Q: The target is a winged helix-turn-helix domain-containing protein from Bacteroidota, possibly just one domain of it: METIRIDSDAGIIWQVINDNKDIKITDLKKQTKMEIKNIYLALGWLARENKVLFSERENELAISLIQ

The starting design is a 94-residue minibinder: QELLAAALAEAKSEAFVVVFLSFLLSGDSDKQYNTFVNAVKEFIEDPEDAEEIAKSFKALKKGEKTEKDKKRLKKLFKKNNFDPLIFFIDSIQQ

Predicted starting complex, target first:
Amino acid sequence: METIRIDSDAGIIWQVINDNKDIKITDLKKQTKMEIKNIYLALGWLARENKVLFSERENELAISLIQ
Amino acid sequence: QELLAAALAEAKSEAFVVVFLSFLLSGDSDKQYNTFVNAVKEFIEDPEDAEEIAKSFKALKKGEKTEKDKKRLKKLFKKNNFDPLIFFIDSIQQ
Repeated sequence: METIRIDSDAGIIWQVINDNKDIKITDLKKQTKMEIKNIYLALGWLARENKVLFSERENELAISLIQ
Repeated sequence: QELLAAALAEAKSEAFVVVFLSFLLSGDSDKQYNTFVNAVKEFIEDPEDAEEIAKSFKALKKGEKTEKDKKRLKKLFKKNNFDPLIFFIDSIQQ
């Protein structure tokens, strides 16, 4: 059941990143209203699948998609 | 069952890397450190281990006494079933 939740959350996170091209993790939290733990797990799931890139923006972690 | 468990363990390790990267890129305030400590506690059930992991990683972020802190982190990651993060720790200064 945990993997079903993480996979579902990853889809939501992926779509929000796609719509914003590049997004800070704090803005991702604001837009999705997800618990931060679930955001980390969703990002970890996407990272394991090589779907995301991490960068710095304004002294914060930012995420974009591997195209 | 075993393939799914491995996928979950890998995802959790990657999530923990995201936590570490977020802290590495943050400022040096007590608030940012406390946020980091709370995030580590989401992945480490033993709160004393979680606090020690966070403290040791903060020392690495500052570039101080890195070899001792790396050894402590590797021991704690192995104890808490995050063995893949041992390799991440070796890559931090690169």

How does it sit?

A: All structures and binding effects here are computed, not measured. The binder's first helix lies along the target: L8 meets target E2 and T3, A11 meets W45, and A15, V18 and V19 gather around Y40. Farther along, binder S22 and L25 reach target L61. From the second helix, A39 and F43 also rest against target Y40, and E42 against K37.

Q: What does A7E do in the binder's first helix?

A: Predicted binding is greatly reduced. Binder A7 only grazes target W45 and R48. A glutamate might pair with that arginine, but the mutant has no reliable pose, so perhaps a long, charged side chain does not fit here.

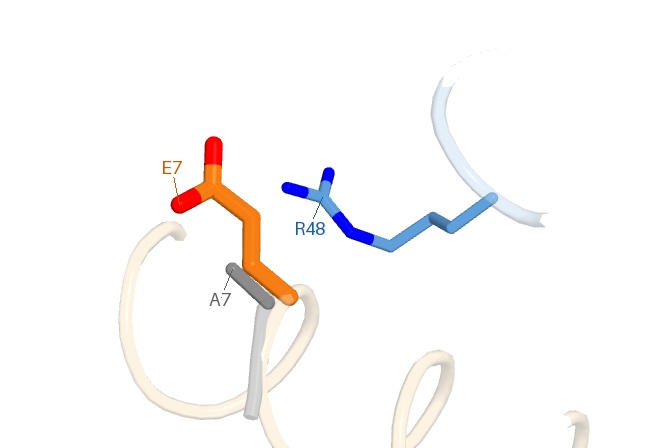
Binder A7E near target R48, with the old side chain gray, the new one orange and target residues blue. These views use one predicted model apiece and draw its polar contacts as dashes; the text counts only contacts that most of the models share.

Q: And A7G with L8M?

A: This mutant is far inferior by the score, and its placement is uncertain. Glycine tends to loosen a helix, while methionine replaces the leucine lying against target E2 and T3 with something more flexible. Either could be responsible.

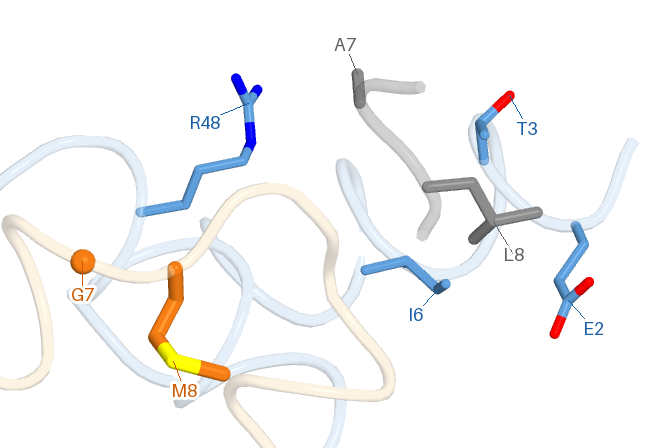
A7G and L8M laid onto the earlier design's pose, with target E2, T3, I6 and R48.

Q: What about A7L, V19A and E42D together?

A: Predicted affinity falls sharply, with no dependable pose. Leucine adds bulk near target W45, while the other substitutions shorten the side chains that meet target Y40 and K37. Their effects cannot be separated.

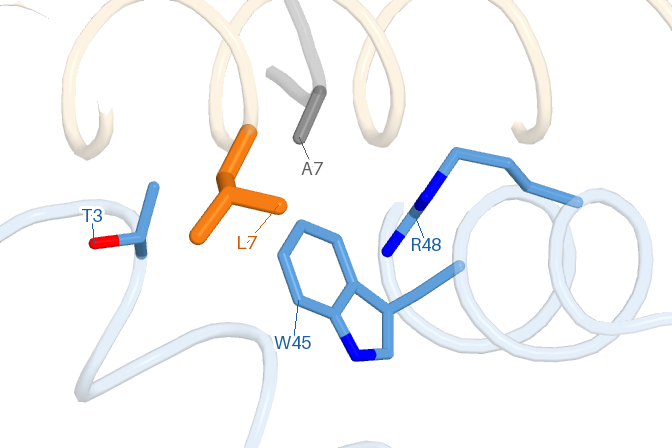
A7L laid onto the earlier design's pose, with target T3, W45 and R48.

Q: How does A15M fare alone?

A: It is expected to hurt badly. Binder A15 nestles against target Y40 and L41, and with methionine the model cannot settle on an arrangement. The helices probably approach too closely here for a long side chain.

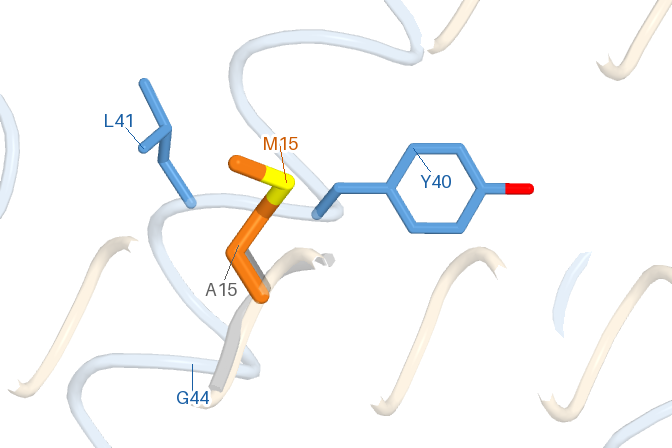
A15M with target Y40, L41 and G44.

Q: What happens with L25E?

A: It is predicted to impair binding severely, leaving no trustworthy pose. Binder L25 lies against target E56, E60 and L61. Glutamate gives up a nonpolar surface and brings negative charge near acidic residues, which plausibly repel it.

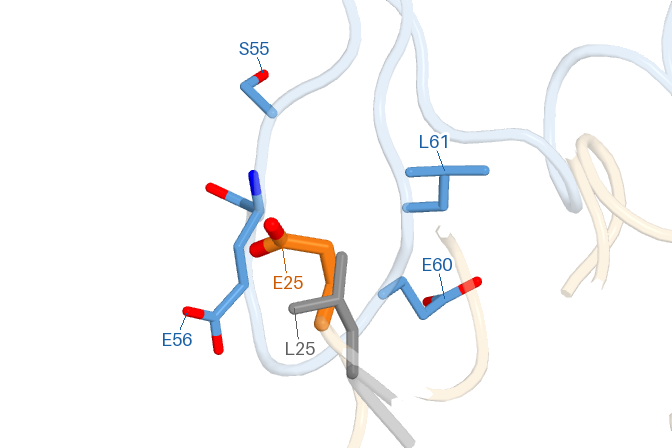
L25E laid onto the earlier design's pose, with target S55, E56, E60 and L61.

Q: How about L4S, E10D and V18M?

A: Predicted binding drops steeply, and the pose is unresolved. Binder L4 brushes target T3, E10 rests on R48, and V18 fits among Y40, L43 and F54. Methionine might crowd that hydrophobic patch, but serine and aspartate also suit helices less well than the residues they replace.

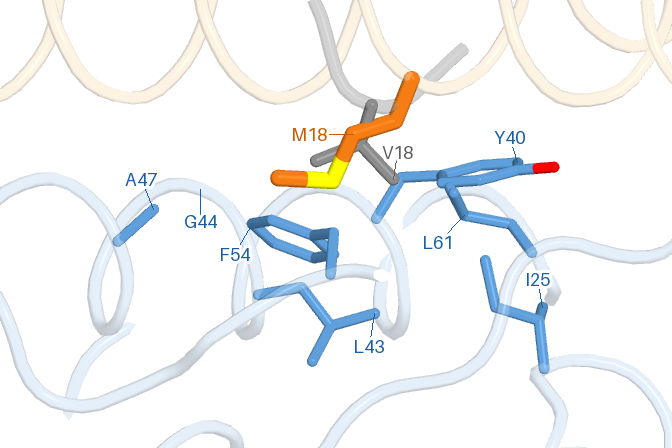
V18M with target residues including Y40, L43 and F54.

Q: And A7G, V18I and F43L?

A: The mutant is much inferior by the score, with no convincing placement. Isoleucine enlarges binder V18, and leucine removes the F43 ring that meets target Y40. Both are conservative substitutions, but they accompany a helix-loosening glycine, so neither can be singled out.

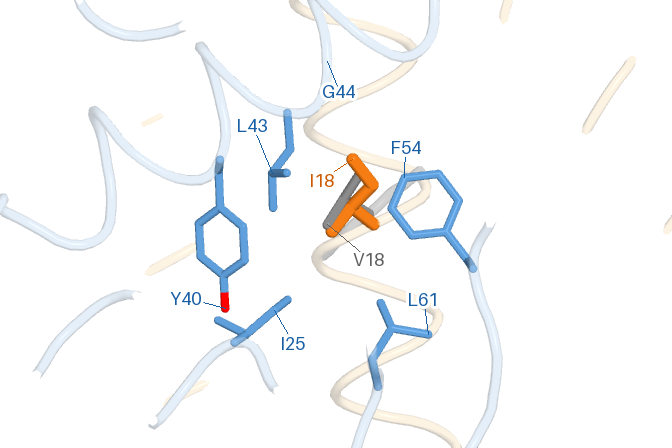
V18I with target residues including Y40, L43 and F54.

Q: What do A15L, L21Y and F43M do?

A: Predicted affinity falls a long way, and no clear pose emerges. Leucine may overfill binder position 15, as methionine seems to. However, the mutant also alters L21, which skims target L61, and takes the F43 ring away from target Y40.

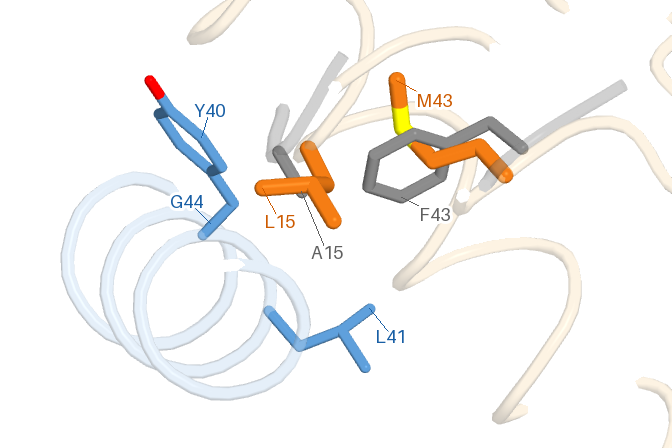
A15L and F43M with target Y40, L41 and G44.

Q: What about L8F with L25H?

A: The pair is expected to hurt greatly. It puts a bulky ring where binder L8 meets target E2 and T3, and a polar ring where L25 meets target L61. Without a credible pose, the cause stays open.

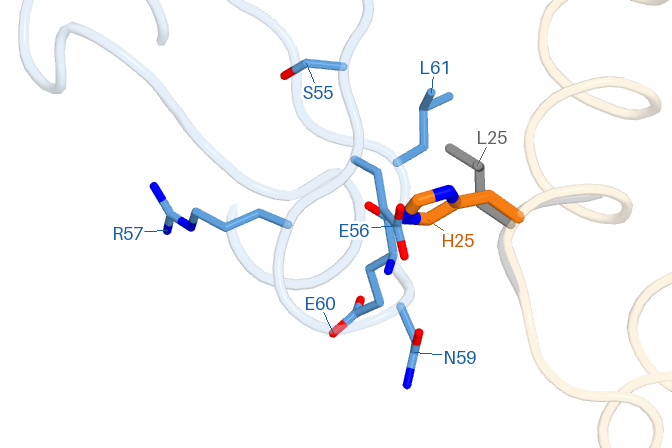
L25H laid onto the earlier design's pose, with target residues including E56, E60 and L61.

Q: What does A11V do?

A: Predicted binding is improved, and this mutant becomes the baseline. Binder A11 rests on target W45, whereas valine also reaches I6 and R48. Its branched, nonpolar side chain seems to fill spare room beside the tryptophan. Binder E10 also gains a salt bridge to target R48.

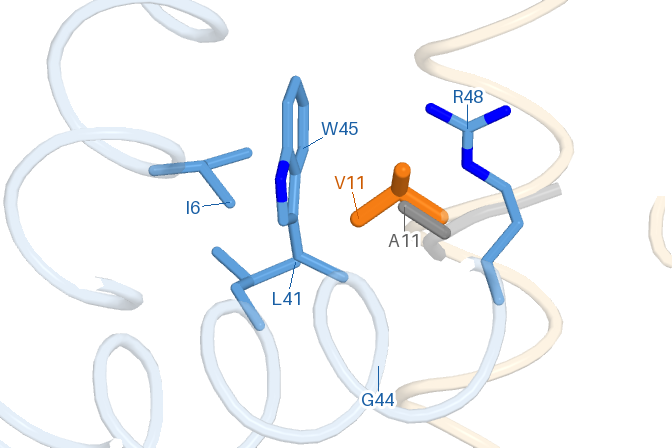
A11V with target I6, L41, G44, W45 and R48.

Q: On that baseline, how do E14N, L25F and I92L fare?

A: Predicted affinity rises, so all three carry forward. Binder E14 lies against target G44, while asparagine hydrogen-bonds to that glycine's backbone and also touches A47. A short amide is well suited to the backbone that a glycine leaves exposed. Phenylalanine keeps leucine's contacts with target E56 and L61 and adds S55. Binder position 92, in a loop, makes no lasting target contact before or after. No substitution can take the credit alone.

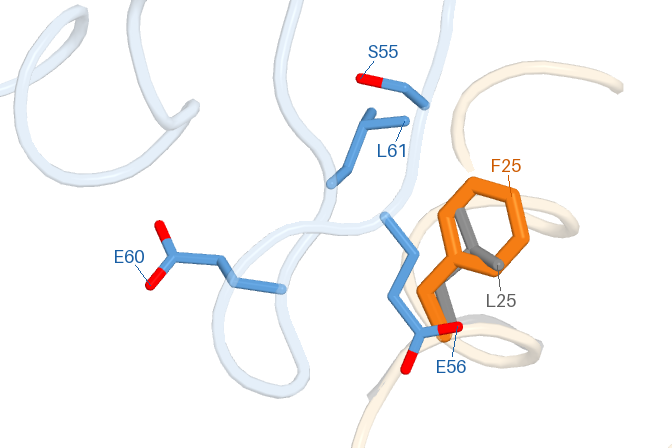
L25F with target S55, E56, E60 and L61.

Q: And L4E, S26Y and E42R?

A: Predicted binding is greatly reduced, so the baseline stays. Some contacts look attractive: binder E4 adds a hydrogen bond to target T3 and touches M1, and Y26 lies against target E60 where serine only brushed N59. But E42R replaces a salt bridge to target K37 with neighbouring positive charges. That may outweigh the gains, though it is not tested separately.

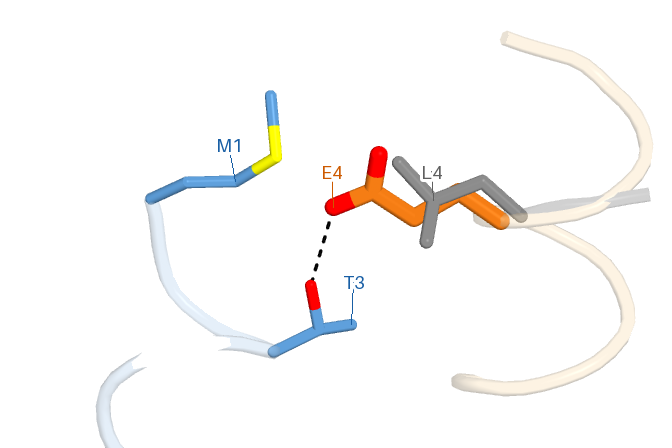
L4E with target M1 and T3.

Q: What does E10N do alone?

A: It is predicted to impair binding and is not kept. Binder E10 lies along target R48 and forms a salt bridge with it, whereas the shorter, neutral asparagine hardly reaches it. Binder L4 also loses its packing against target T3. Glutamate's charge and length both probably matter.

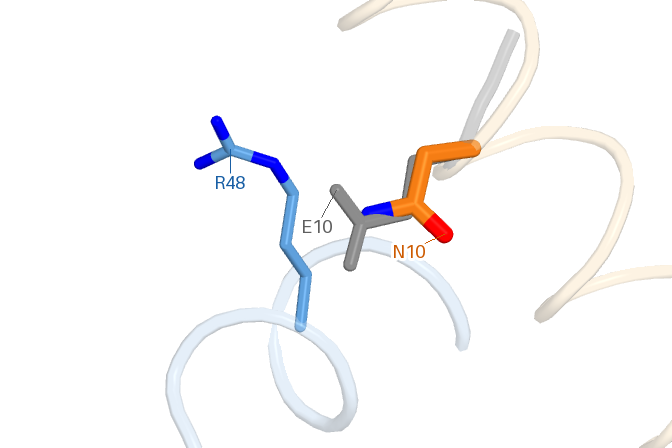
E10N with target R48.

Q: How about N14A, S22T and F25A?

A: Predicted binding is essentially unchanged, and the baseline stands. Alanine at binder position 14 loses the hydrogen bond to target G44 and the contact with A47. Threonine meets target L61 as serine does. Binder A25 trades target S55 for E60, while binder L21 settles against L61, V11 gains target R48 and F43 loses target L41. Gains and losses may cancel.

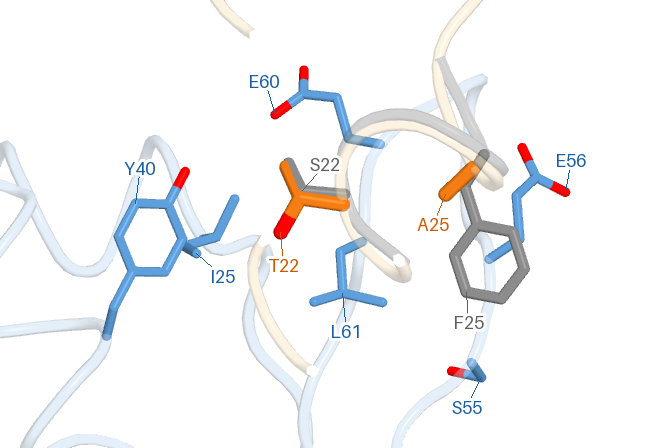
F25A and S22T with target residues including Y40, E56, E60 and L61.

Q: What happens with V19I and F25H?

A: This mutant is inferior by the score and is set aside. Isoleucine meets target Y40 just as valine does. Histidine loses target S55 but hydrogen-bonds to E56, and binder V11 and L21 gain contacts with target G44 and L61, respectively. The contacts do not readily explain the decline, although crowding at Y40 or a polar ring beside L61 could contribute.

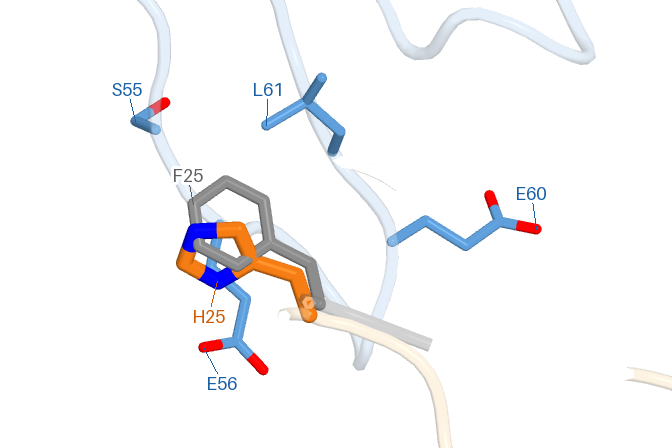
F25H with target S55, E56, E60 and L61.

Q: And Q1N with F25A?

A: The pair is predicted to improve binding and becomes the baseline. Binder position 1 has no steady contact with the target in either form. Alanine again trades target S55 for E60 while keeping E56 and L61, and binder L21 moves against L61 as F43 loses target L41. The smaller side chain may let the helix sit closer, though Q1N could contribute too. If F25A is the helpful part, N14A or S22T may offset it in the earlier mutant.

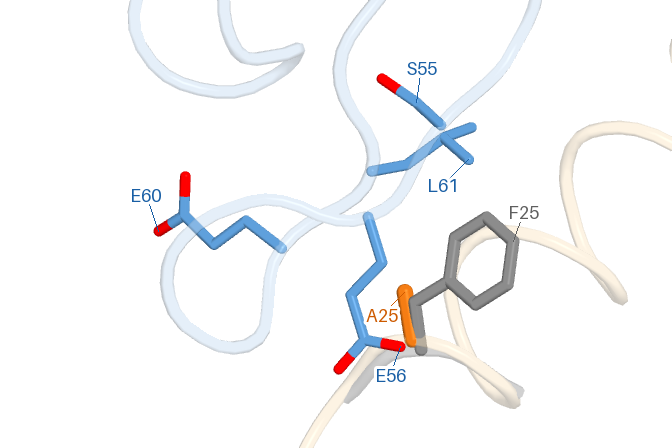
F25A with target S55, E56, E60 and L61.

Q: Which design is best overall?

A: That one, carrying Q1N, A11V, E14N, L25A and I92L relative to the start. It is far superior to the starting design by the score, and its predicted interface is confident.

Its sequence is: NELLAAALAEVKSNAFVVVFLSFLASGDSDKQYNTFVNAVKEFIEDPEDAEEIAKSFKALKKGEKTEKDKKRLKKLFKKNNFDPLIFFIDSLQQ

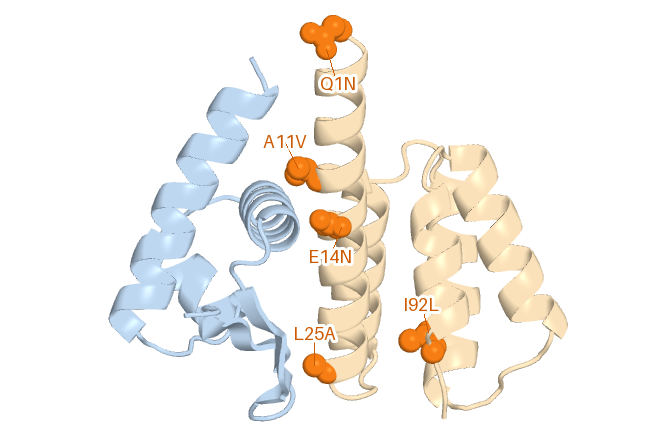
The whole final complex, with the target pale blue, the binder pale orange and side chains that differ from the start as orange spheres.

Q: What does this target want from a binder?

A: The predictions favor a helix with compact, nonpolar side chains at the centre of its contact face: valine at 11 against target I6 and W45, alanine at 15 against Y40 and L41, and valines at 18 and 19 around Y40. Binder A39 and F43 cover that tyrosine from the second helix. At one end, binder L4 and L8 lie against the target's first residues. At the other, L21, S22 and a nonpolar residue at 25 meet target L61, with alanine sufficing at 25.

The favored polar residues have specific partners: binder E10 pairs with target R48, N14 bonds to the backbone of G44, and E42 sits by K37. The evidence for E10 is the most direct, since the others change only in combinations.

The predictions argue against bulk at binder position 15, glutamate at 7 or 25, and losing the glutamate at 10. More tentatively, they disfavor histidine at 25, arginine at 42 and larger residues at 18. An added hydrogen bond does not guarantee better predicted binding.